The target was the heme-degrading monooxygenase HmoA from Bacteroidota: MKMITLWCMLLFGSSSLPEKYVVEIIRYKVPADQQKDFEAAYAEGGKSLKASPYCLHYEVIHGIEEPEKYIVRIHWTSKEDHEKLFRQSAAFRSFFKEVRPFFDNIEEMKHYDQTSISWTK

The starting design was a 68-residue minibinder: SQEERRLAAEIARLKRLIKRLAARVAEIKANMPGTEEGAALEEEVEDKLFRAIYDYYETFELYQEAVQ

Folding the sequences together gives this model.
């Protein structure tokens, strides 16, 4: 490796670049009489996601037009980190002890790449 | 397709296995609290449970690909 490459790394080494992430969308269908338990499971399981170095963000949103539908949105450091490193971690075990009662309710689980198109007010 | 049906059957089998193993973990905790024997058995069953959960996710992902 040439010294020019190392020197360029030193020039940028003190600043943080925007973190690239992969989005996981998990779609659930949860009957009304299970929704409190579902949200409680994710509230507790979210602590394990927060403790993982591979999880950057999570949120749980509830359908308006389809009131039995939920989306769990999780940001992972990469698809490989999620599927290999997180799934082999103690945080995975703690997380899935809380959410496993709702496995029958999963309709879809997919990963999406981040694009450059975004805005936040 | 035949692959879709096979994967759907495997998902159903894994769901039943997960439910049974989770119930067994709960039973061990209730019946053998604070014992070394109970802790060792719980660990053994929990390892099987998390392997089944891992297999469930993997199978579900393959199923989604097969139905597309």
């Amino acid at each position: 490796m040439k010294m020019i490459t190392l020197w360029c790394m030193l020039l940028f080494g003190s600043s943080s670049l925007p973190e690239k992430y992969v989005v996981e969308i998990i779609r659930y269908k949860v009957p009304a009489d299970q929704q409190k338990d579902f949200e409680a499971a994710y509230a507790e399981g979210g602590k394990s996601l927060k403790a993982s170095p591979y999880c950057l963000h999570y949120e749980v949103i509830h359908g308006i037009e389809e009131p039995e539908k939920y989306i769990v949105r999780i940001h992972w450091t990469s698809k490989e980190d999620h599927e290999k490193l997180f799934r082999q971690s103690a945080a995975f075990r703690s997380f899935f002890k809380e959410v496993r009662p709702f496995f029958d309710n999963i309709e879809e689980m997919k990963h999406y790449d981040q694009t450059s198109i975004s805005w936040t007010k | 397709s035949q692959e879709e049906r096979r994967l759907a059957a495997e998902i159903a089998r894994l769901k039943r296995l997960i439910k049974r193993l989770a119930a067994r973990v709960a039973e061990i905790k209730a019946n053998m609290p604070g014992t070394e024997e109970g802790a060792a058995l719980e660990e053994e069953v929990e390892d099987k449970l998390f392997r089944a959960i891992y297999d469930y996710y993997e199978t579900f992902e393959l199923y989604q690909e097969a139905v597309q």

The site on the target combined a helical stretch with a neighbouring strand. Its hydrophobic residues, Phe92, Phe96, Phe103, Ile106 and Met109, lay among the basic Arg87, Arg93, Lys97 and Arg100 and the acidic Glu83, Asp104 and Glu108. The binder's first helix met the target around Phe103 and Asp104, while its second helix supplied most of the interface.

All structures and binding changes were computed rather than measured, with each outcome reflecting how a model judged the predicted interface. Each variant made one or more swaps in the template, meaning the best binder up to that point.

## Variant 1: L49M, F50I, I53V

Swapping L49M, F50I and I53V into the second helix left predicted binding essentially unchanged. Met49 kept leucine's contact with the target's Arg100 and added Phe96, Ile50 traded the target's Phe92 for Phe96, and the shorter Val53 no longer reached Arg100. Hydrophobic contact seemed to be redistributed without a net gain, and the starting design remained the template.

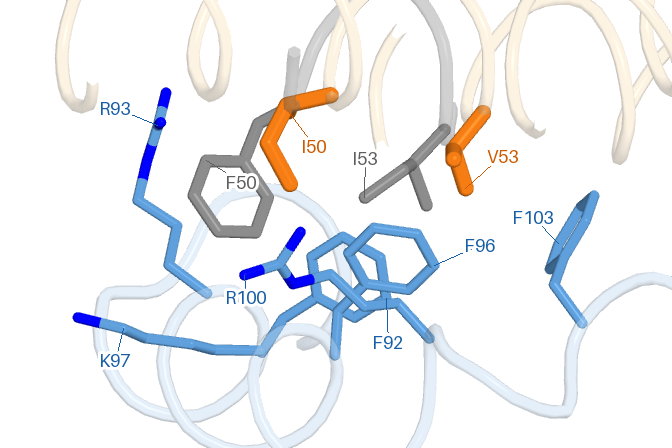
F50I and I53V are shown near the target's Phe92, Phe96 and Arg100, with old side chains gray, new ones orange and target residues blue. The close-ups each come from a single predicted structure, whose polar contacts are dashed; the description keeps to bonds found in a majority of the models.

## Variant 2: A22M

With A22M alone, in the first helix, predicted binding was far stronger. Alanine had only grazed the target's Arg100, whereas methionine lay against both Arg100 and Phe103. Its long, flexible side chain probably filled space that a methyl group could not. The target's Phe103 also changed partners, gaining the binder's Lys15 and Lys19 while losing Ile53 and Tyr57. This variant became the template.

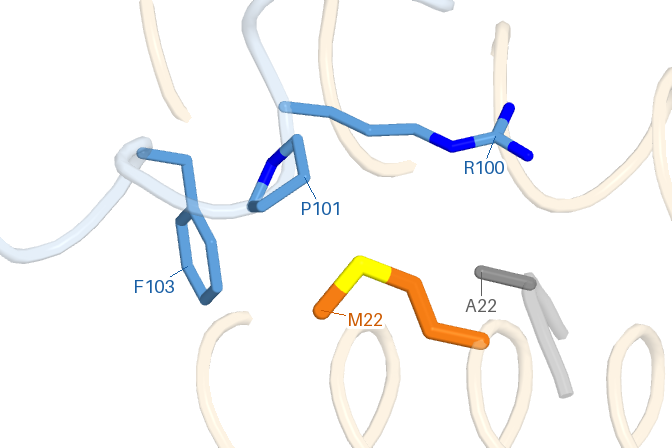
A22M is shown beside the target's Arg100, Pro101 and Phe103.

## Variant 3: K19I

The first-helix swap K19I was predicted to be deleterious. Lys19 had rested against the target's Phe103 and formed a salt bridge with Asp104. Isoleucine still touched Asp104 but offered it no charge, and the Phe103 contact disappeared. Placing a branched hydrocarbon beside a carboxylate was plausibly a poor exchange, although contacts also shifted elsewhere. The template kept Lys19.

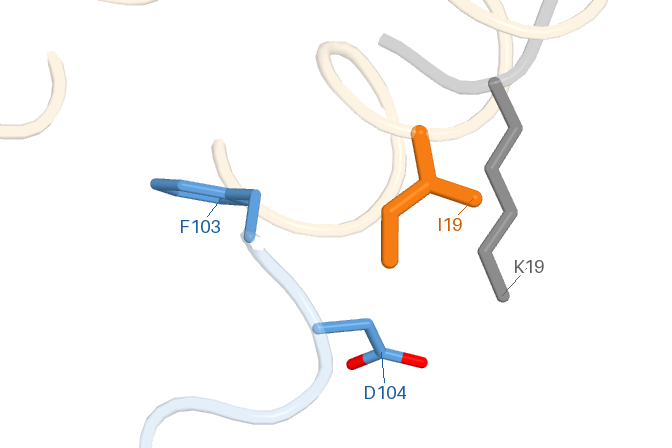
K19I is shown with the target's Phe103 and Asp104.

## Variant 4: I53V, F60V

Together, I53V and F60V in the second helix came out behind in the prediction and were dropped. Phe60 had spanned the target's Ile106, Glu107, Glu108 and Met109, while valine made no lasting contact. Val53 kept the target's Phe96 and exchanged Arg100 for Phe92. Losing the broad ring against the strand was the likelier cost, though neither swap was tested alone.

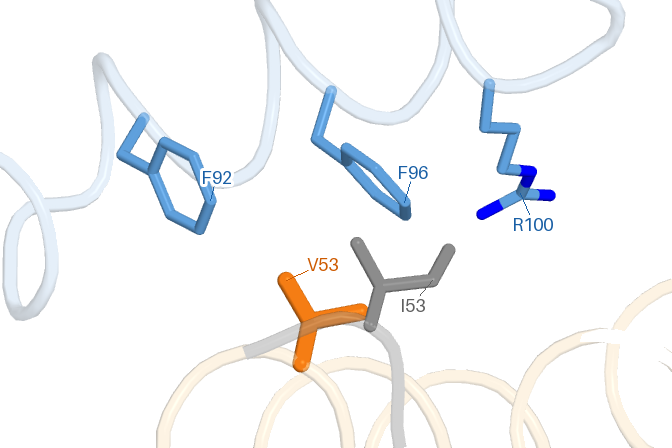
I53V is shown with the target's Phe92, Phe96 and Arg100.

## Variant 5: F50T, Y54R

Predicted binding improved with F50T and Y54R, both in the second helix. The small Thr50 retained phenylalanine's contacts with the target's Phe92 and Arg93. Tyr54 had leaned only on the target's Arg87, whereas arginine also hydrogen-bonded to that residue's backbone and reached Gln88 and Phe92. Position 54 showed the more visible change, but either swap could have supplied the gain. Both entered the template.

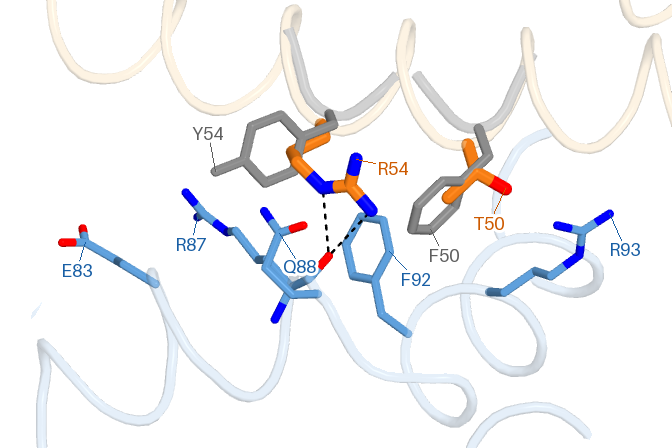
F50T and Y54R are shown among the target's Arg87, Gln88, Phe92 and Arg93.

## Variant 6: E43L, E46H, Y57E

The second-helix combination E43L, E46H and Y57E underperformed severely in silico and was set aside. The model could not place this binder reliably, so its new contacts were unknown. In the template, Glu43 and Glu46 had paired with the target's Arg93 and Arg100, and Tyr57 had sat against Phe92, Phe96, Ile106 and Met109. Removing complementary charges while introducing an acid at a hydrophobic patch could account for the result.

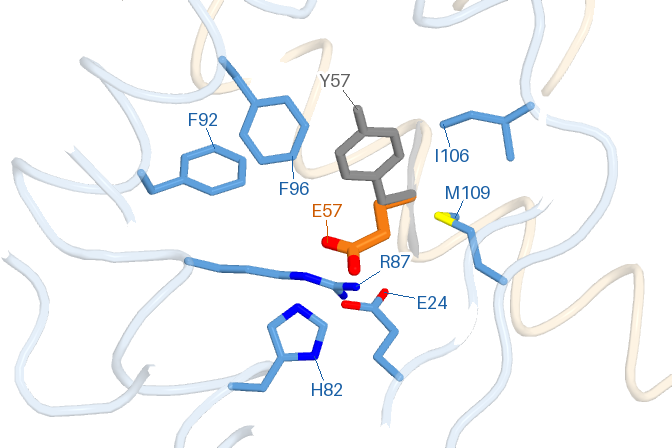
Y57E is shown near the target's Phe92, Phe96, Ile106 and Met109, with the variant overlaid on the template's pose.

## Variant 7: R54H, Y57E

Pairing R54H with Y57E made predicted binding much weaker. His54 still touched the target's Arg87 but lacked arginine's backbone hydrogen bond and wider reach. Glu57 gained a salt bridge to the target's Arg87 and kept Met109, yet lost Phe92, Phe96 and Ile106. The new charge pair apparently could not replace the aromatic packing, though histidine may have shared the blame. The template stayed as it was.

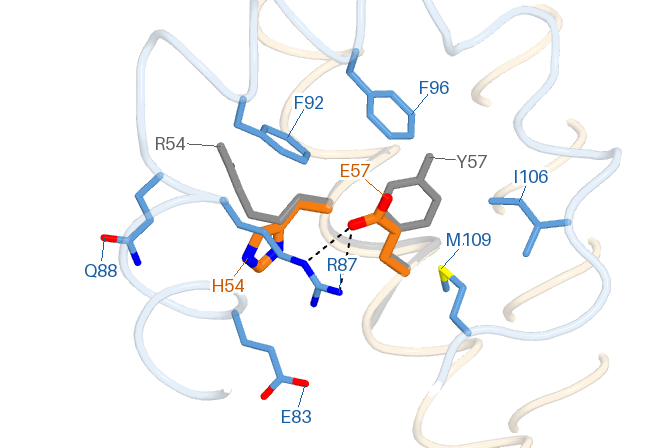
R54H and Y57E are shown with the target's Arg87, Phe92, Phe96 and Met109.

## Variant 8: I18A, R54G

I18A and R54G, one in each helix, were predicted to be strongly deleterious and were not kept. Ala18 still touched the target's Phe103, as isoleucine had, but Gly54 gave up Arg87, Gln88 and Phe92. The salt bridge from the binder's Glu43 to the target's Arg93 also vanished. Both swaps removed side-chain bulk, so thinner packing at either position may have contributed.

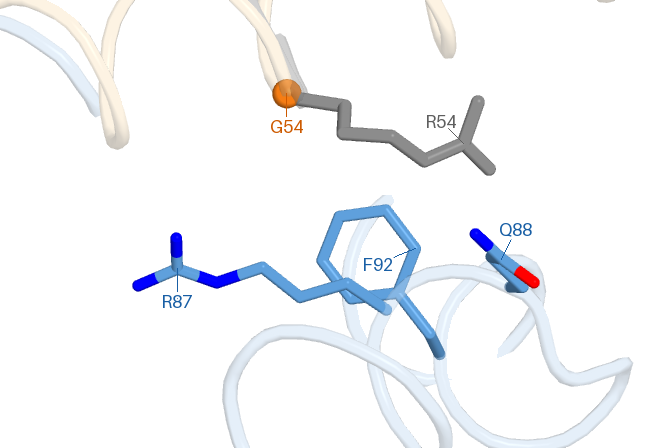
R54G is shown beside the target's Arg87, Gln88 and Phe92.

## Variant 9: K15Y, F60V

The variant carrying K15Y and F60V fell far behind in the prediction and was discarded. No dependable binding geometry emerged, leaving only the old contacts to interpret. Lys15, in the first helix, had touched the target's Phe103 and paired with Asp104, a salt bridge that tyrosine could not reproduce. Val60 was presumably too short to cover the target's strand as phenylalanine had.

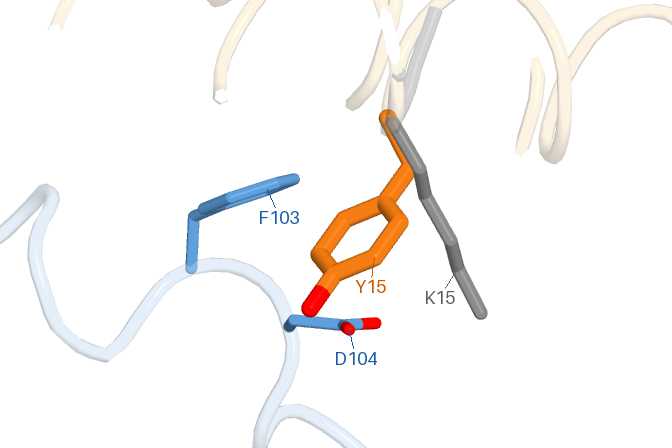
K15Y is shown near the target's Phe103 and Asp104, with the variant overlaid on the template's pose.

## Variant 10: E46W, F60L

Predicted binding was sharply reduced by E46W and F60L in the second helix. Glu46's salt bridge with the target's Arg100 gave way to tryptophan resting on Arg93, and Leu60 merely brushed the target's Met109. The binder shifted, with its Lys15, Ile18 and Lys19 all leaving the target's Phe103. The acid and the ring may both have helped hold the original alignment, and the template retained them.

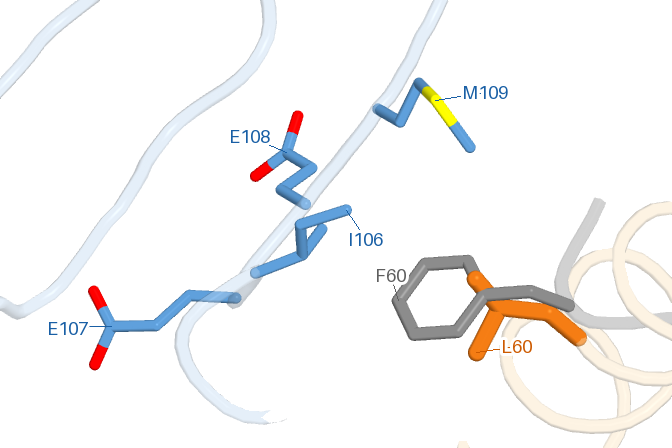
F60L is shown against the target's Ile106, Glu107, Glu108 and Met109.

## Variant 11: I53G, R54Y, Y57F

With I53G, R54Y and Y57F in the second helix, the binder outperformed the template in silico. Gly53 only skimmed the target's Phe92 and Phe96, where isoleucine had packed against the latter, and Tyr54 kept just Arg87. Phe57 held the same hydrophobic patch as tyrosine had. Elsewhere, the binder's Ile18 gained the target's Phe96, and Lys19 packed against Asp104.

Removing bulk at position 53 may have let the surfaces settle differently, but the contacts did not single out a cause. All three swaps were carried forward.

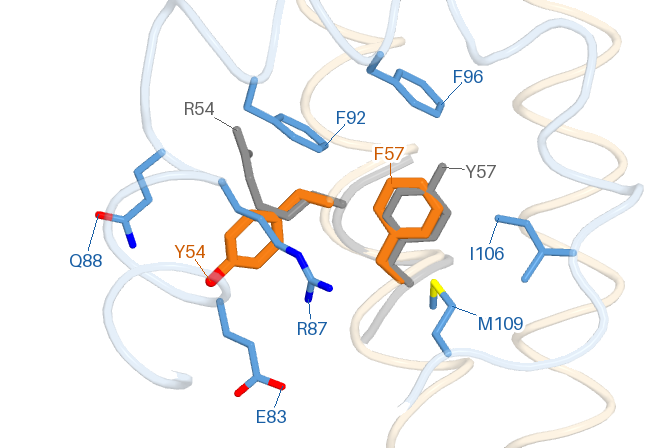
R54Y and Y57F are shown with the target's Arg87, Phe92, Phe96, Ile106 and Met109.

## Variant 12: E58N

On its own, E58N was predicted to be neutral. Glu58, in the second helix, had made only glancing contact with the target's Lys84 and Arg87, and asparagine formed a hydrogen bond to Arg87. Such a bond at the rim competes with water, which may explain the lack of benefit. The template kept Glu58.

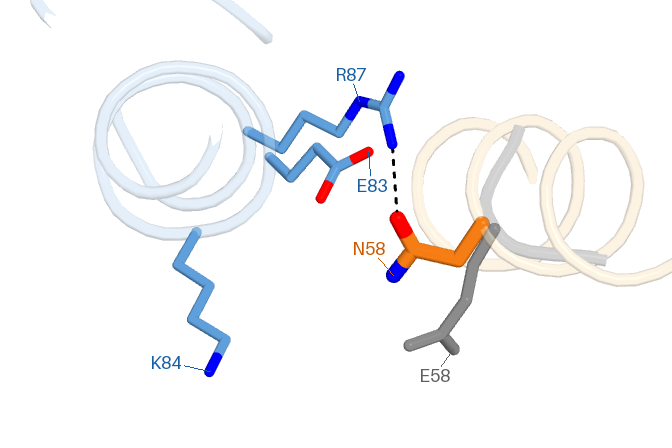
E58N is shown near the target's Glu83, Lys84 and Arg87.

## Variant 13: E46Y

E46Y weakened predicted binding and was not adopted. Tyrosine preserved glutamate's contact with the target's Lys97 but lost the salt bridge to Arg100. First-helix packing suffered too, as Ile18 left the target's Phe96 and Met22 left Phe103. This single swap suggested that the basic side of the site was better matched by an acid than by a large ring.

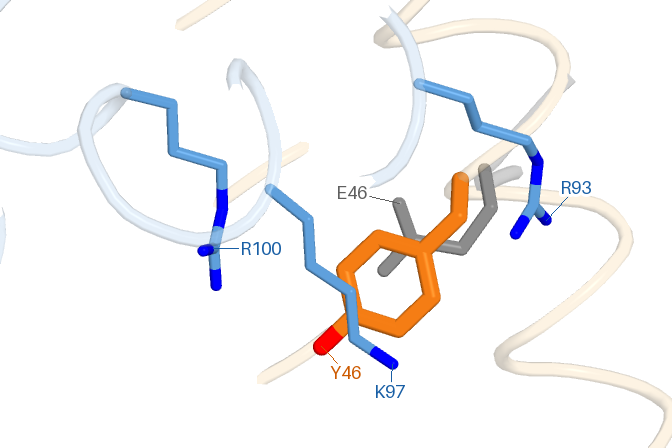
E46Y is shown among the target's Arg93, Lys97 and Arg100.

## Variant 14: K19E

The charge reversal K19E left predicted binding about the same. Glutamate stayed against the target's Phe103, but lysine's salt bridge with Asp104 became a close approach of like charges. That bridge therefore seemed dispensable. Since isoleucine had lost Phe103 on an earlier template, reaching the ring may have mattered more than charge here. Lys19 was retained.

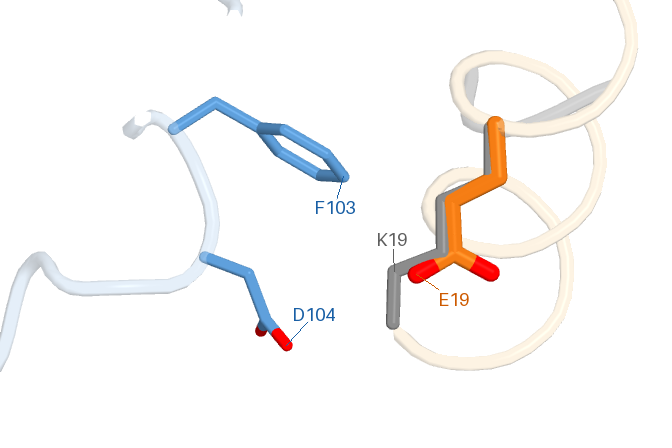
K19E is shown beside the target's Phe103 and Asp104.

## Variant 15: A40E, Y54R, E58N

A40E, Y54R and E58N, all in the second helix, came out level in the prediction, so the template stood. Neither alanine nor glutamate at position 40 engaged the target consistently. Arg54 again bonded to the backbone of the target's Arg87 and reached Gln88 and Phe92, while Asn58 also hydrogen-bonded to Arg87. These extra contacts brought no evident advantage over Tyr54 and Glu58.

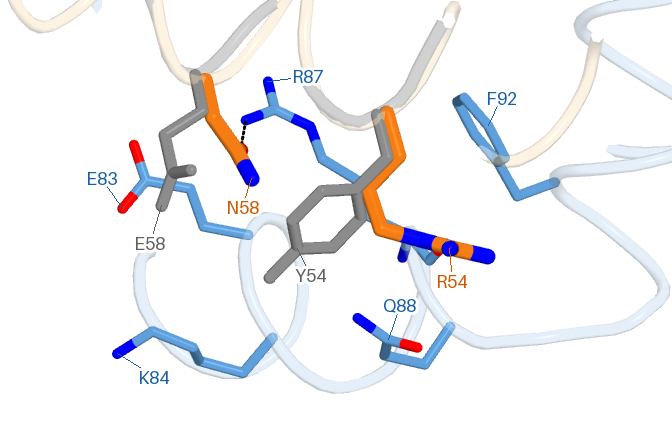
Y54R and E58N are shown with the target's Lys84, Arg87, Gln88 and Phe92.

## Variant 16: V25E, Q64I

Combining V25E in the first helix with Q64I in the second reduced predicted binding. Glu25 formed a salt bridge with the target's Arg100, which valine had scarcely reached. Gln64 had lain against the target's Glu108 and hydrogen-bonded to the Met109 backbone, whereas isoleucine, lacking a polar side chain, touched Lys110 instead. The binder's Phe60 also lost Ile106, Glu107 and Glu108. Disruption along the strand probably outweighed the new charge pair, and neither swap was kept.

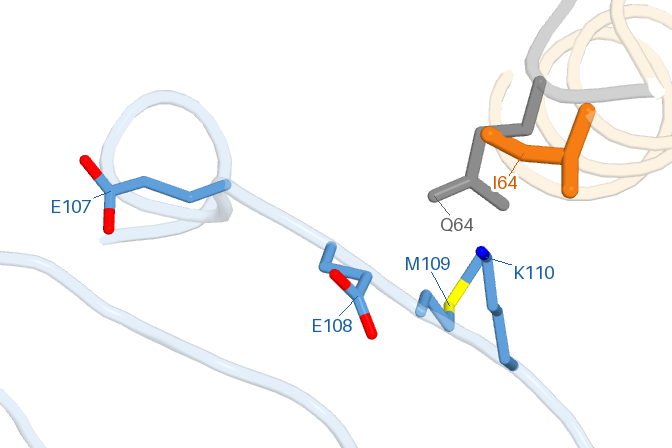
Q64I is shown along the target's Glu107, Glu108, Met109 and Lys110.

## Variant 17: D47T, Y54R, F57Y

The second-helix swaps D47T, Y54R and F57Y were predicted to be neutral overall. Thr47 lost aspartate's salt bridge with the target's Arg93, Arg54 regained its wider contacts around Arg87, and Tyr57 covered the same patch as phenylalanine. The effects may have been small or may have cancelled, and the template was unchanged.

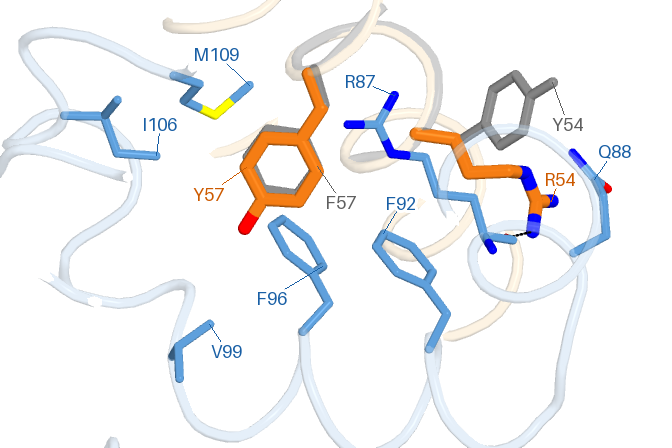
Y54R and F57Y are shown with the target's Arg87, Phe92, Phe96, Ile106 and Met109.

## The best design and what the target favored

Variant 11 was the best overall, with far stronger predicted binding than the start. It differed by A22M, F50T, I53G and Y57F, position 54 having returned to tyrosine.

Its sequence was: SQEERRLAAEIARLKRLIKRLMARVAEIKANMPGTEEGAALEEEVEDKLTRAGYDYFETFELYQEAVQ

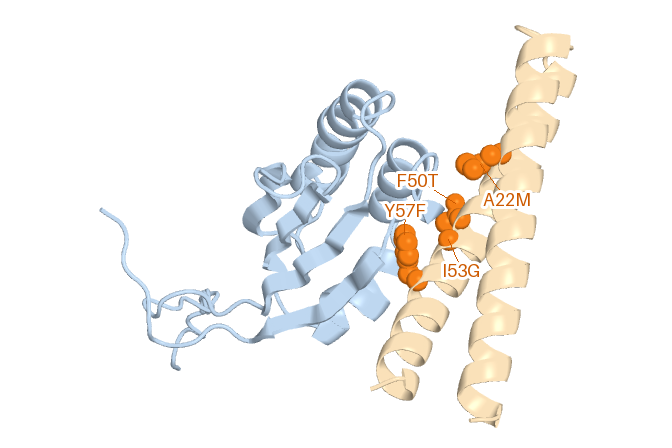
The final complex is shown with the target in pale blue, the binder in pale orange and the side chains that differ from the start as orange spheres.

The predictions favored a binder built around hydrophobic contacts: Met22 against the target's Arg100 and Phe103, phenylalanine or tyrosine at position 57 against Phe92, Phe96, Ile106 and Met109, and Phe60 along the strand. Around these, they favored an acid at position 46 facing the target's Arg100, and tyrosine or arginine at 54 against Arg87. The binder's Lys15, Ile18 and backbone-bonding Gln64 also looked worth keeping, although each was changed only alongside another swap.

Small side chains were accommodated at binder positions 50 and 53, and extra hydrogen bonds to the target's Arg87 were no sure route to a predicted gain. The predictions argued against isoleucine at 19, a ring at 46, an acid at 57, and a smaller aliphatic side chain in place of Phe60.